# Editing an antibody Fv against a ribosomal subunit interface protein

The target is a ribosomal subunit interface protein from Anatilimnocola, possibly a single domain of it.

Target sequence: MLIQVNTDNHIEGKTSLQDWVRNEVDSSLGRFQPQLTRVEVFLSDVNSHKKSEVDKQCTVEARWSGLDPIAVTKNSPTVEEALAAALDSMIITLDSRIEKLRDAKRHSSMGSGGAEI

Starting Fv, with each chain numbered sequentially: VH: DVQLQESGPSLVKPSQTLSLTCSVTGDSITILGWSWIRKFPGNRLEYMGYVSDTGTTYYNPSLKSRISITRDTSKNQYYLDLNSVTTEDTATYYCANFSLDYWGQGTLVTVSA VL: DIVLTQSPATLSVTPGNSVSLSCRASQSVLIRLHWYQQKSHESPRLLIKFADTLESGIPSRFSGSGSGTDFTLSINSVETEDFGMYFCQQQSNNLATFGGGTKLEIK

Computed backbone of the complex, before any changes:
Amino acid sequence: MLIQVNTDNHIEGKTSLQDWVRNEVDSSLGRFQPQLTRVEVFLSDVNSHKKSEVDKQCTVEARWSGLDPIAVTKNSPTVEEALAAALDSMIITLDSRIEKLRDAKRHSSMGSGGAEI
Amino acid sequence: DVQLQESGPSLVKPSQTLSLTCSVTGDSITILGWSWIRKFPGNRLEYMGYVSDTGTTYYNPSLKSRISITRDTSKNQYYLDLNSVTTEDTATYYCANFSLDYWGQGTLVTVSA
Amino acid sequence: DIVLTQSPATLSVTPGNSVSLSCRASQSVLIRLHWYQQKSHESPRLLIKFADTLESGIPSRFSGSGSGTDFTLSINSVETEDFGMYFCQQQSNNLATFGGGTKLEIK
């Protein structure tokens, strides 16, 4: 699985930040291989006009073999929290997609009498 | 290779302020967040709070009126101040990174008269 | 507030046998549940992250499973160096919480 990390001009894109993001993505989304082929992470510092919740924004885009990409965007006060929220939402979305695909296959196979695993 | 080291007094009197320092090497404290945790006698762990890459702080609500976490980016250090301590604050205090995969060795602080 | 409940509080085992330690969350934490070992006079050591991902340098006799609210740490063929405290931990809201711990001791 290819993991690409992009930061805007307001977030220092040091190697330790990139390594941390890659490890978090691998640990949370690695279970979706081999179908999940690429993940892009976009981190930015979104200054919401002088409010106390000046936010970090994280967009996670997942590319799934043979399907349209899925993107999730979350805002949080810290990079760590924004990434965690985005990855959690991506897990939920990918799990739901898999269950919908399995249900469609089971209904077709149950009409045919086939065994599925 | 990130290393963390706690320093400060091992004995504090009730009603005083407990002040600890965490010195970080191998990474800049401005990249990601940094935490304070304590372990009570009886092996209960309590997450106390953390300071973010920009210096914003987040505290355990049970400590919010008494806790302060600050940092000095020029020294690559961050600090814990816990006000108005009692004997119930006797614990081993740890600093750690946000992900809690790098920990200091811990420092025992005893609160007694 | 998410509460992590570990059981049993104490687990006695003869070296060479296998054990399982339980952690239950009061509400779903998805897969964001981590396991730590702490031996006497040492700092906590991360064993398992994200329910089932073994940390680098941790022996393969350790494994984790579960999602949502119910999680298990398994140790196959316990060795004498494995005795100590085991904690689960989650961090799904800015602040971490820990379970009360399971003490693994020699039978």

All structures and binding outcomes here are predictions from modelled complexes, not measurements.

## Variant 1

Changing heavy Phe98 to Glu and light Asp52 to Ser made predicted binding far weaker, and no reliable pose emerged. Phe98, in CDR-H3, had rested against target Glu80, while Asp52, in CDR-L2, had no stable contact. Replacing the ring with a carboxylate beside Glu80 probably introduced repulsion.

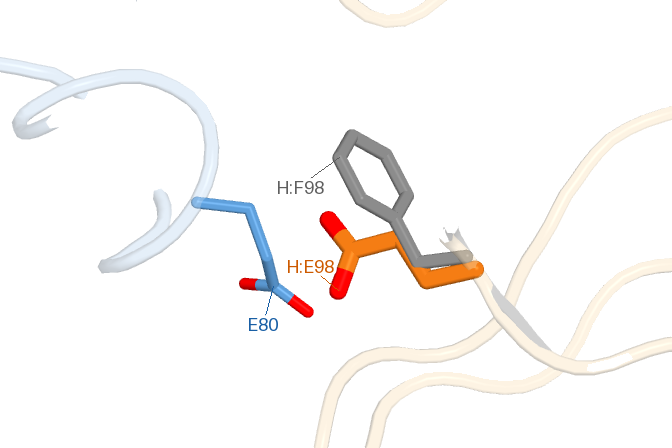
Heavy Phe98 to Glu by target Glu80, overlaid on the earlier pose, with the old side chain gray, the new one orange and target residues blue. Each close-up shows one of several predicted models, with close polar atoms joined by dashes; some don't hold up in repeat predictions, and the text doesn't count them.

## Variant 2

With heavy Gly33 to Tyr and light Leu30 to Ile, the design ranked far lower and could not be placed confidently. In CDR-H1, the backbone of Gly33 had hydrogen-bonded to target Glu80, an approach that may leave no room for a ring. Leu30, in CDR-L1, had touched target Asp88 and Ile92, and branching nearer the backbone could also have hurt.

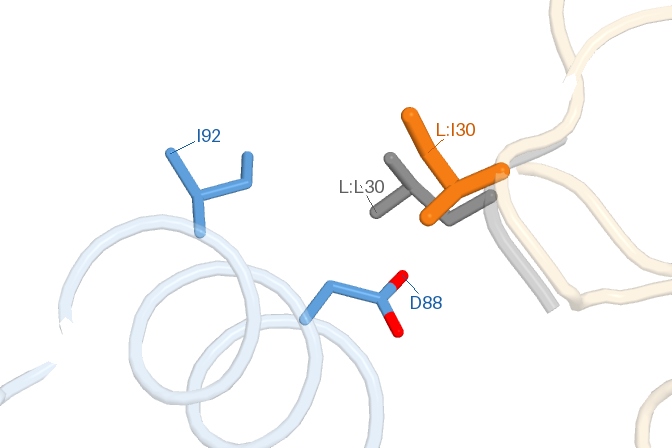
Light Leu30 to Ile by target Asp88 and Ile92, overlaid on the earlier pose.

## Variant 3

Light Thr53 to Ser and light Asn94 to Tyr gave much stronger predicted binding, and this variant became the current lead. In CDR-L3, Asn94 had contacted only target Glu81. The larger Tyr kept that contact, with a backbone hydrogen bond, and also lay against target Pro77 and Thr78 and hydrogen-bonded to Ser76.

In CDR-L2, Ser53 settled against target Ser27, which Thr had only grazed. Nearby, light Lys49 gained a salt bridge to target Glu24, while target Arg31 gained a salt bridge from light Asp52 and a backbone hydrogen bond with light Phe50. Either edit may have helped seat the light chain.

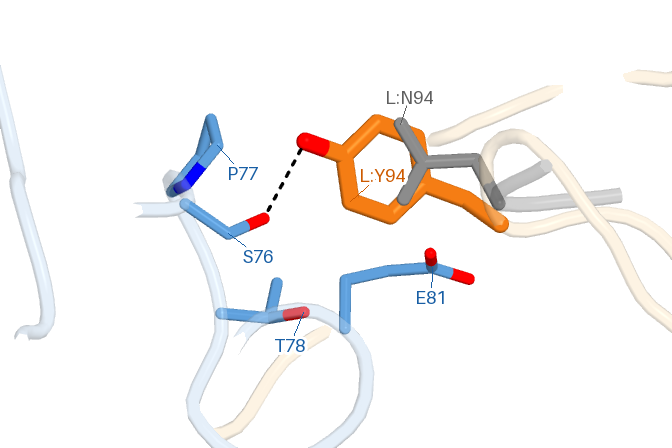
Light Asn94 to Tyr with target Ser76, Pro77, Thr78 and Glu81.

## Variant 4

Heavy Thr54 to Ala with light Ile31 to Leu ranked lower than the current lead. Position 54, in CDR-H2, lost a marginal contact with target Lys56. In CDR-L1, Leu31 still reached target Arg31 and Ile91 but no longer Ser28, suggesting that the shape of Ile fitted this patch better.

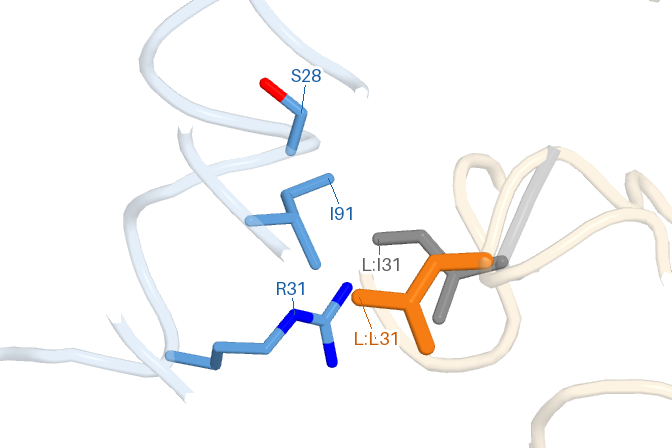
Light Ile31 to Leu with target Ser28, Arg31 and Ile91.

## Variant 5

Light Ser53 to Ala and light Tyr94 to Arg made the design more likely to bind, by the model, and both were carried forward. Ala53 still touched target Ser27, so that contact needed no hydroxyl. Arg94 gave up the contacts with target Ser76, Pro77 and Thr78 but formed a salt bridge with Glu81. Pairing the charges may have outweighed the lost surface, although the edits were not separated.

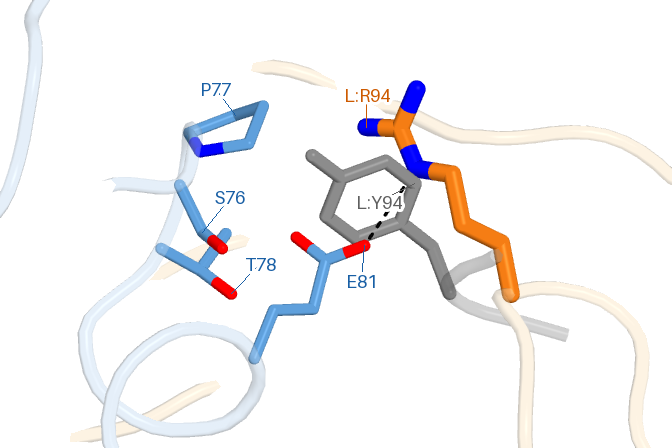
Light Tyr94 to Arg with target Ser76, Pro77, Thr78 and Glu81.

## Variant 6

Predicted binding was far weaker after heavy Phe98 to Gln and light Arg94 to Tyr, with no dependable pose. The edits removed the ring against target Glu80 and the salt bridge to Glu81. Since Tyr94 had worked in variant 3, Gln98 was the likelier cause.

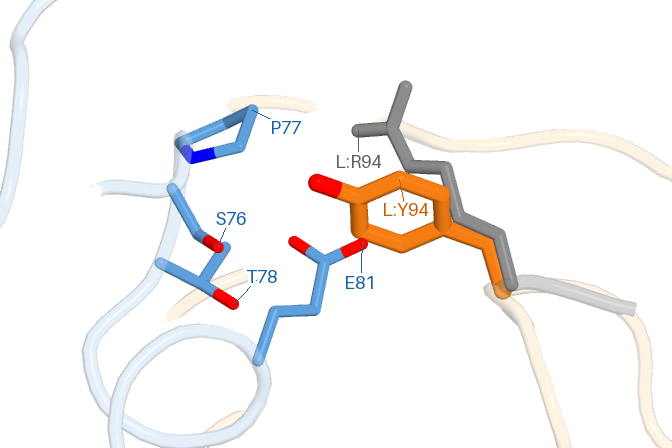
Light Arg94 to Tyr by target Ser76, Pro77, Thr78 and Glu81, overlaid on the earlier pose.

## Variant 7

Heavy Phe98 to Gln, paired with light Asp52 to Ser, ranked far lower, and the model found no convincing complex. Gln is neutral, so repulsion from target Glu80 could not be the whole explanation at position 98. Asp52 also now had a salt bridge with target Arg31, which Ser could not replace.

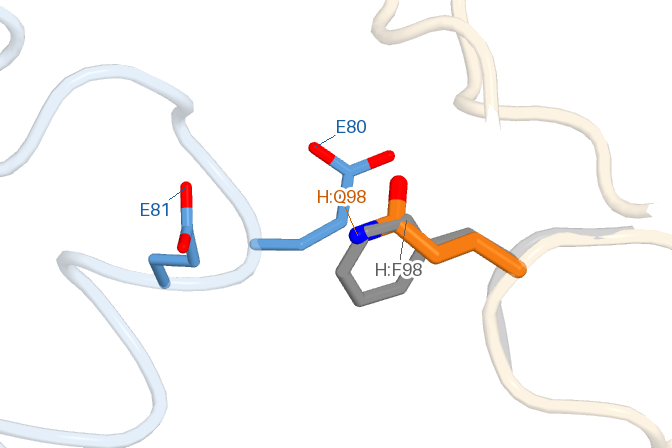
Heavy Phe98 to Gln by target Glu80 and Glu81, overlaid on the earlier pose.

## Variant 8

Changing heavy Ile31 to Thr and heavy Thr54 to Asp left the design far less likely to bind, by the model. Ile31, in CDR-H1, had packed against target Lys14 and Leu17, whereas the smaller, more polar Thr held no lasting contact. Asp54 did not pair with target Lys56 despite its opposite charge. The pose shifted, and light Lys49 lost its salt bridge to target Glu24.

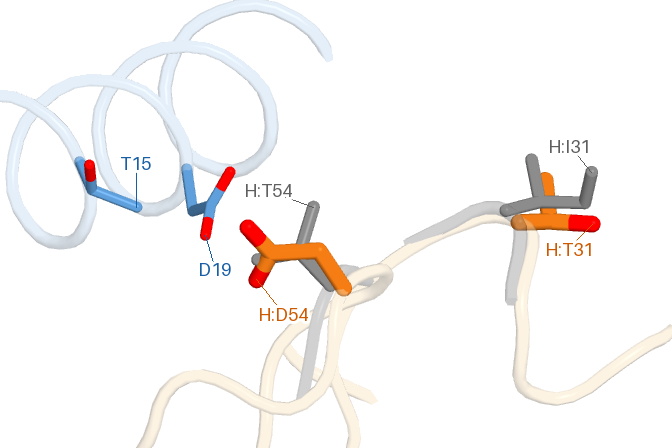
Heavy Ile31 to Thr and Thr54 to Asp with target Thr15 and Asp19, the old binder overlaid on the new pose.

## Variant 9

Light Leu30 to Asn and light Ile31 to Trp ranked far below the current lead. Polar Asn30 lost the contacts with target Asp88 and Ile92. Trp31 kept target Arg31 and Ile91 but, like Leu before it, missed Ser28. Light Phe50 also lost its backbone hydrogen bond with target Arg31. Compact aliphatic side chains seemed to suit this surface better.

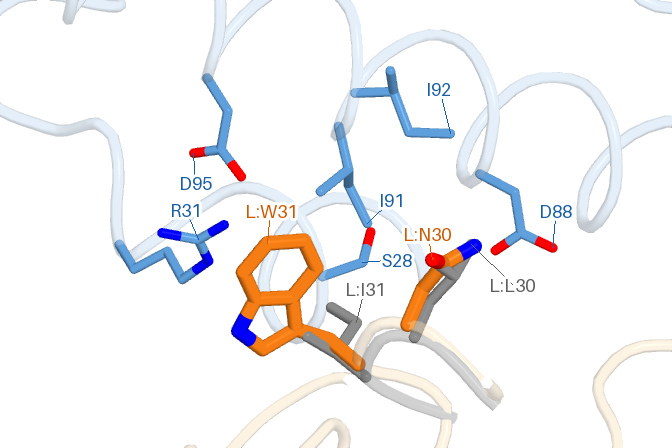
Light Ile31 to Trp and Leu30 to Asn with target Ser28, Arg31, Asp88, Ile91, Ile92 and Asp95.

## Variant 10

Heavy Thr54 to Ser plus heavy Phe98 to Pro sharply weakened predicted binding and left the pose uncertain. Thr54 had only brushed target Lys56, making Pro the stronger suspect. It removed the aromatic surface against target Glu80 and may have distorted the short CDR-H3.

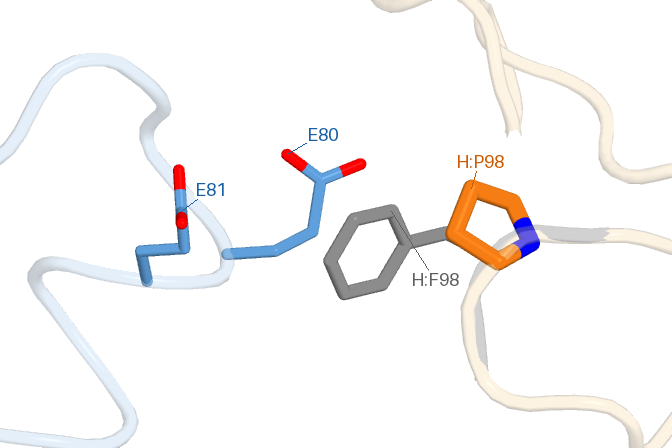
Heavy Phe98 to Pro by target Glu80 and Glu81, overlaid on the earlier pose.

## Variant 11

The design ranked far lower with heavy Gly33 to Asp and heavy Phe98 to Tyr, again without a trustworthy pose. Both original residues had contacted target Glu80. Asp added bulk and a like charge there, while Tyr kept the ring but added a hydroxyl. Asp33 alone might explain the loss, so tolerance for Tyr98 remained unknown.

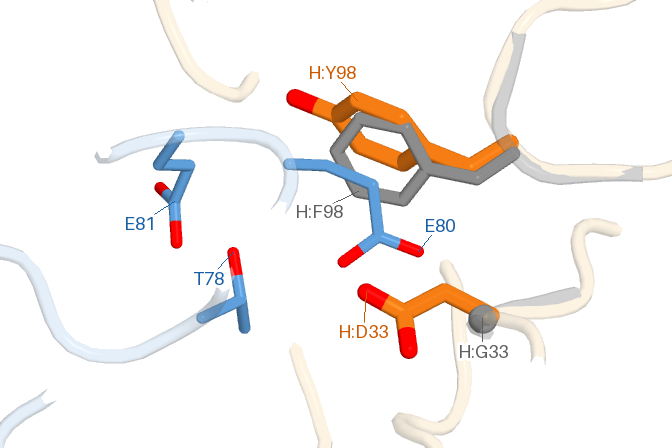
Heavy Phe98 to Tyr and Gly33 to Asp by target Thr78, Glu80 and Glu81, overlaid on the earlier pose.

## Variant 12

Heavy Thr56 to Ser and heavy Asp101 to Ser strengthened predicted binding, making this variant the current lead. Neither position, in CDR-H2 and CDR-H3 respectively, held a stable target contact before or after, and heavy Ser99 lost its hydrogen bond to target Trp20. The contacts did not explain the gain.

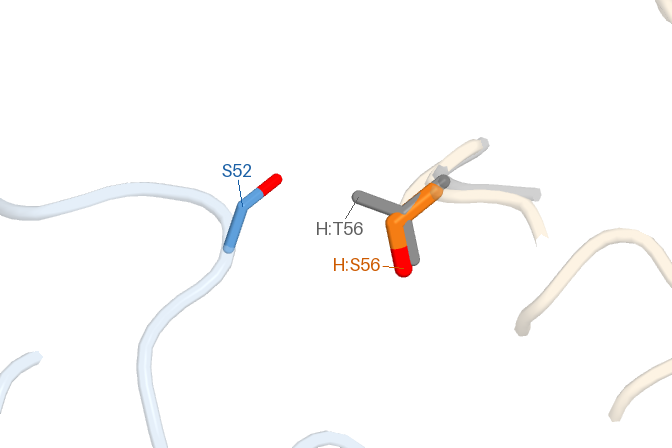
Heavy Thr56 to Ser with target Ser52.

## Variant 13

By the model, heavy Phe98 to Gln with light Leu95 to Pro was far less likely to bind, and its placement was unresolved. Leu95 had made no regular target contact, though Pro could have reshaped CDR-L3 next to Arg94. Losing the ring against target Glu80 was the feature shared with variants 6 and 7.

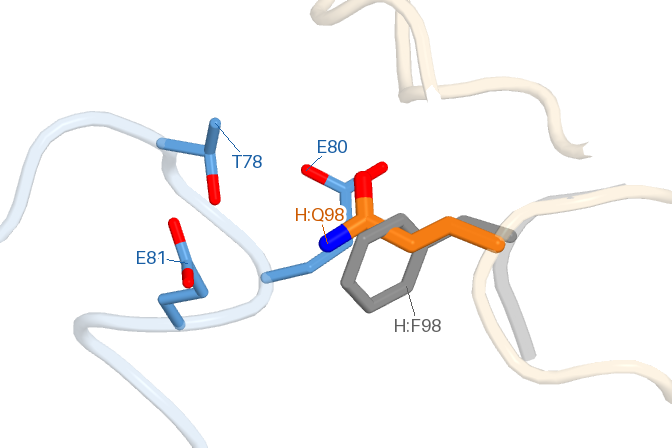
Heavy Phe98 to Gln with target Thr78, Glu80 and Glu81.

## Variant 14

Heavy Ser99 to His and light Ala53 to Val ranked far lower. Where Ser99 had only skimmed target Trp20, His hydrogen-bonded to it and packed against both Trp20 and Glu80. Val53 still touched target Ser27, but light Lys49 lost its salt bridge to target Glu24. The added bulk at either site may have disturbed the fit by more than the new contacts repaid.

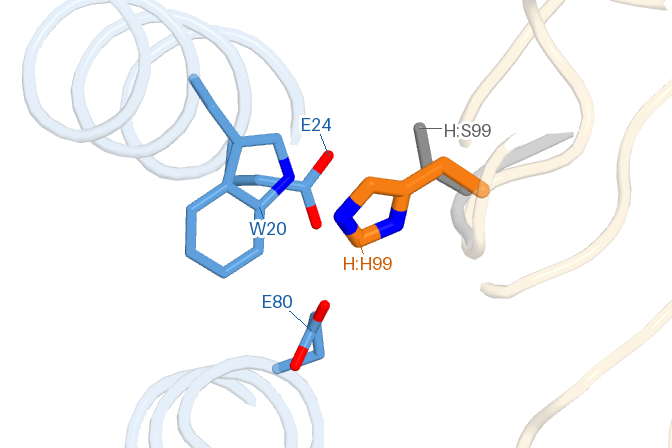
Heavy Ser99 to His with target Trp20, Glu24 and Glu80.

## Variant 15

Heavy Phe98 to Gln and light Arg94 to Tyr, the pair from variant 6, gave far weaker predicted binding on the current lead too. No credible pose formed. The serines at heavy 56 and 101 evidently did not compensate for removing the ring at target Glu80 and the charge at Glu81.

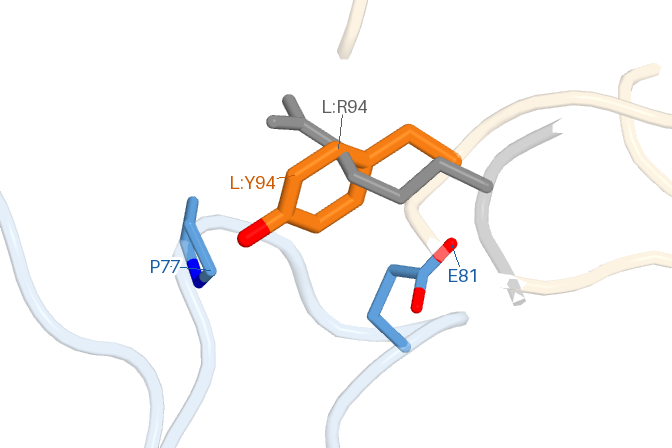
Light Arg94 to Tyr with target Pro77 and Glu81.

## Variant 16

After heavy Phe98 to Lys and light Arg32 to Leu, the design ranked far lower and had no well-defined pose. Arg32, in CDR-L1, had formed a salt bridge with target Asp88 and a hydrogen bond to the backbone of Ala84, neither possible for a Leu side chain. Any attraction between Lys98 and target Glu80 failed to offset the combined losses.

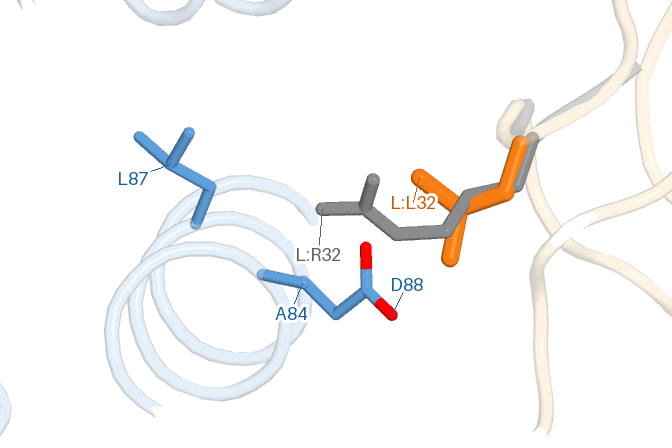
Light Arg32 to Leu by target Ala84, Leu87 and Asp88, overlaid on the earlier pose.

## What this target wants from a binder

The best design was variant 12, which ranked far above the start and had a confidently predicted interface. It carried light Thr53 to Ala, light Asn94 to Arg, heavy Thr56 to Ser and heavy Asp101 to Ser.

Final Fv: VH: DVQLQESGPSLVKPSQTLSLTCSVTGDSITILGWSWIRKFPGNRLEYMGYVSDTGSTYYNPSLKSRISITRDTSKNQYYLDLNSVTTEDTATYYCANFSLSYWGQGTLVTVSA VL: DIVLTQSPATLSVTPGNSVSLSCRASQSVLIRLHWYQQKSHESPRLLIKFADALESGIPSRFSGSGSGTDFTLSINSVETEDFGMYFCQQQSNRLATFGGGTKLEIK

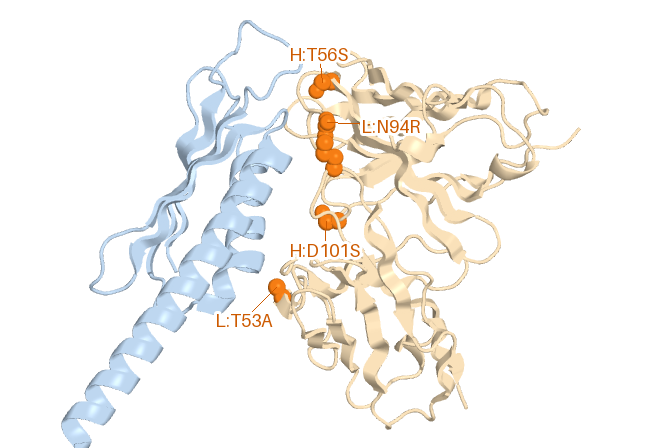
The final complex, with the target pale blue, the binder pale orange and side chains that differ from the start as orange spheres.

The predictions favor keeping heavy Phe98 and Gly33 against target Glu80, apparently for a nonpolar ring and a close backbone approach. Every variant that changed either lost its pose, though each carried a second edit. They also favor aliphatic side chains: heavy Ile31 and Leu32 around target Leu17, and light Leu30 and Ile31 around target Ile91 and Ile92. Light Phe50 covered target Glu24, Ser27 and Ser28, beside a small residue at light 53.

Complementary charges completed the modelled interface. Light Arg94, Arg32 and Lys49 met target Glu81, Asp88 and Glu24, respectively. Light Asp52 paired with target Arg31, and heavy Asp53 with target Lys56.

The predictions argue against adding acids near target Glu80, putting polar residues in place of the aliphatic contacts, or enlarging heavy 99 and light 53 together. Extra contacts did not ensure a higher rank, and the better designs kept the light chain's salt bridges intact.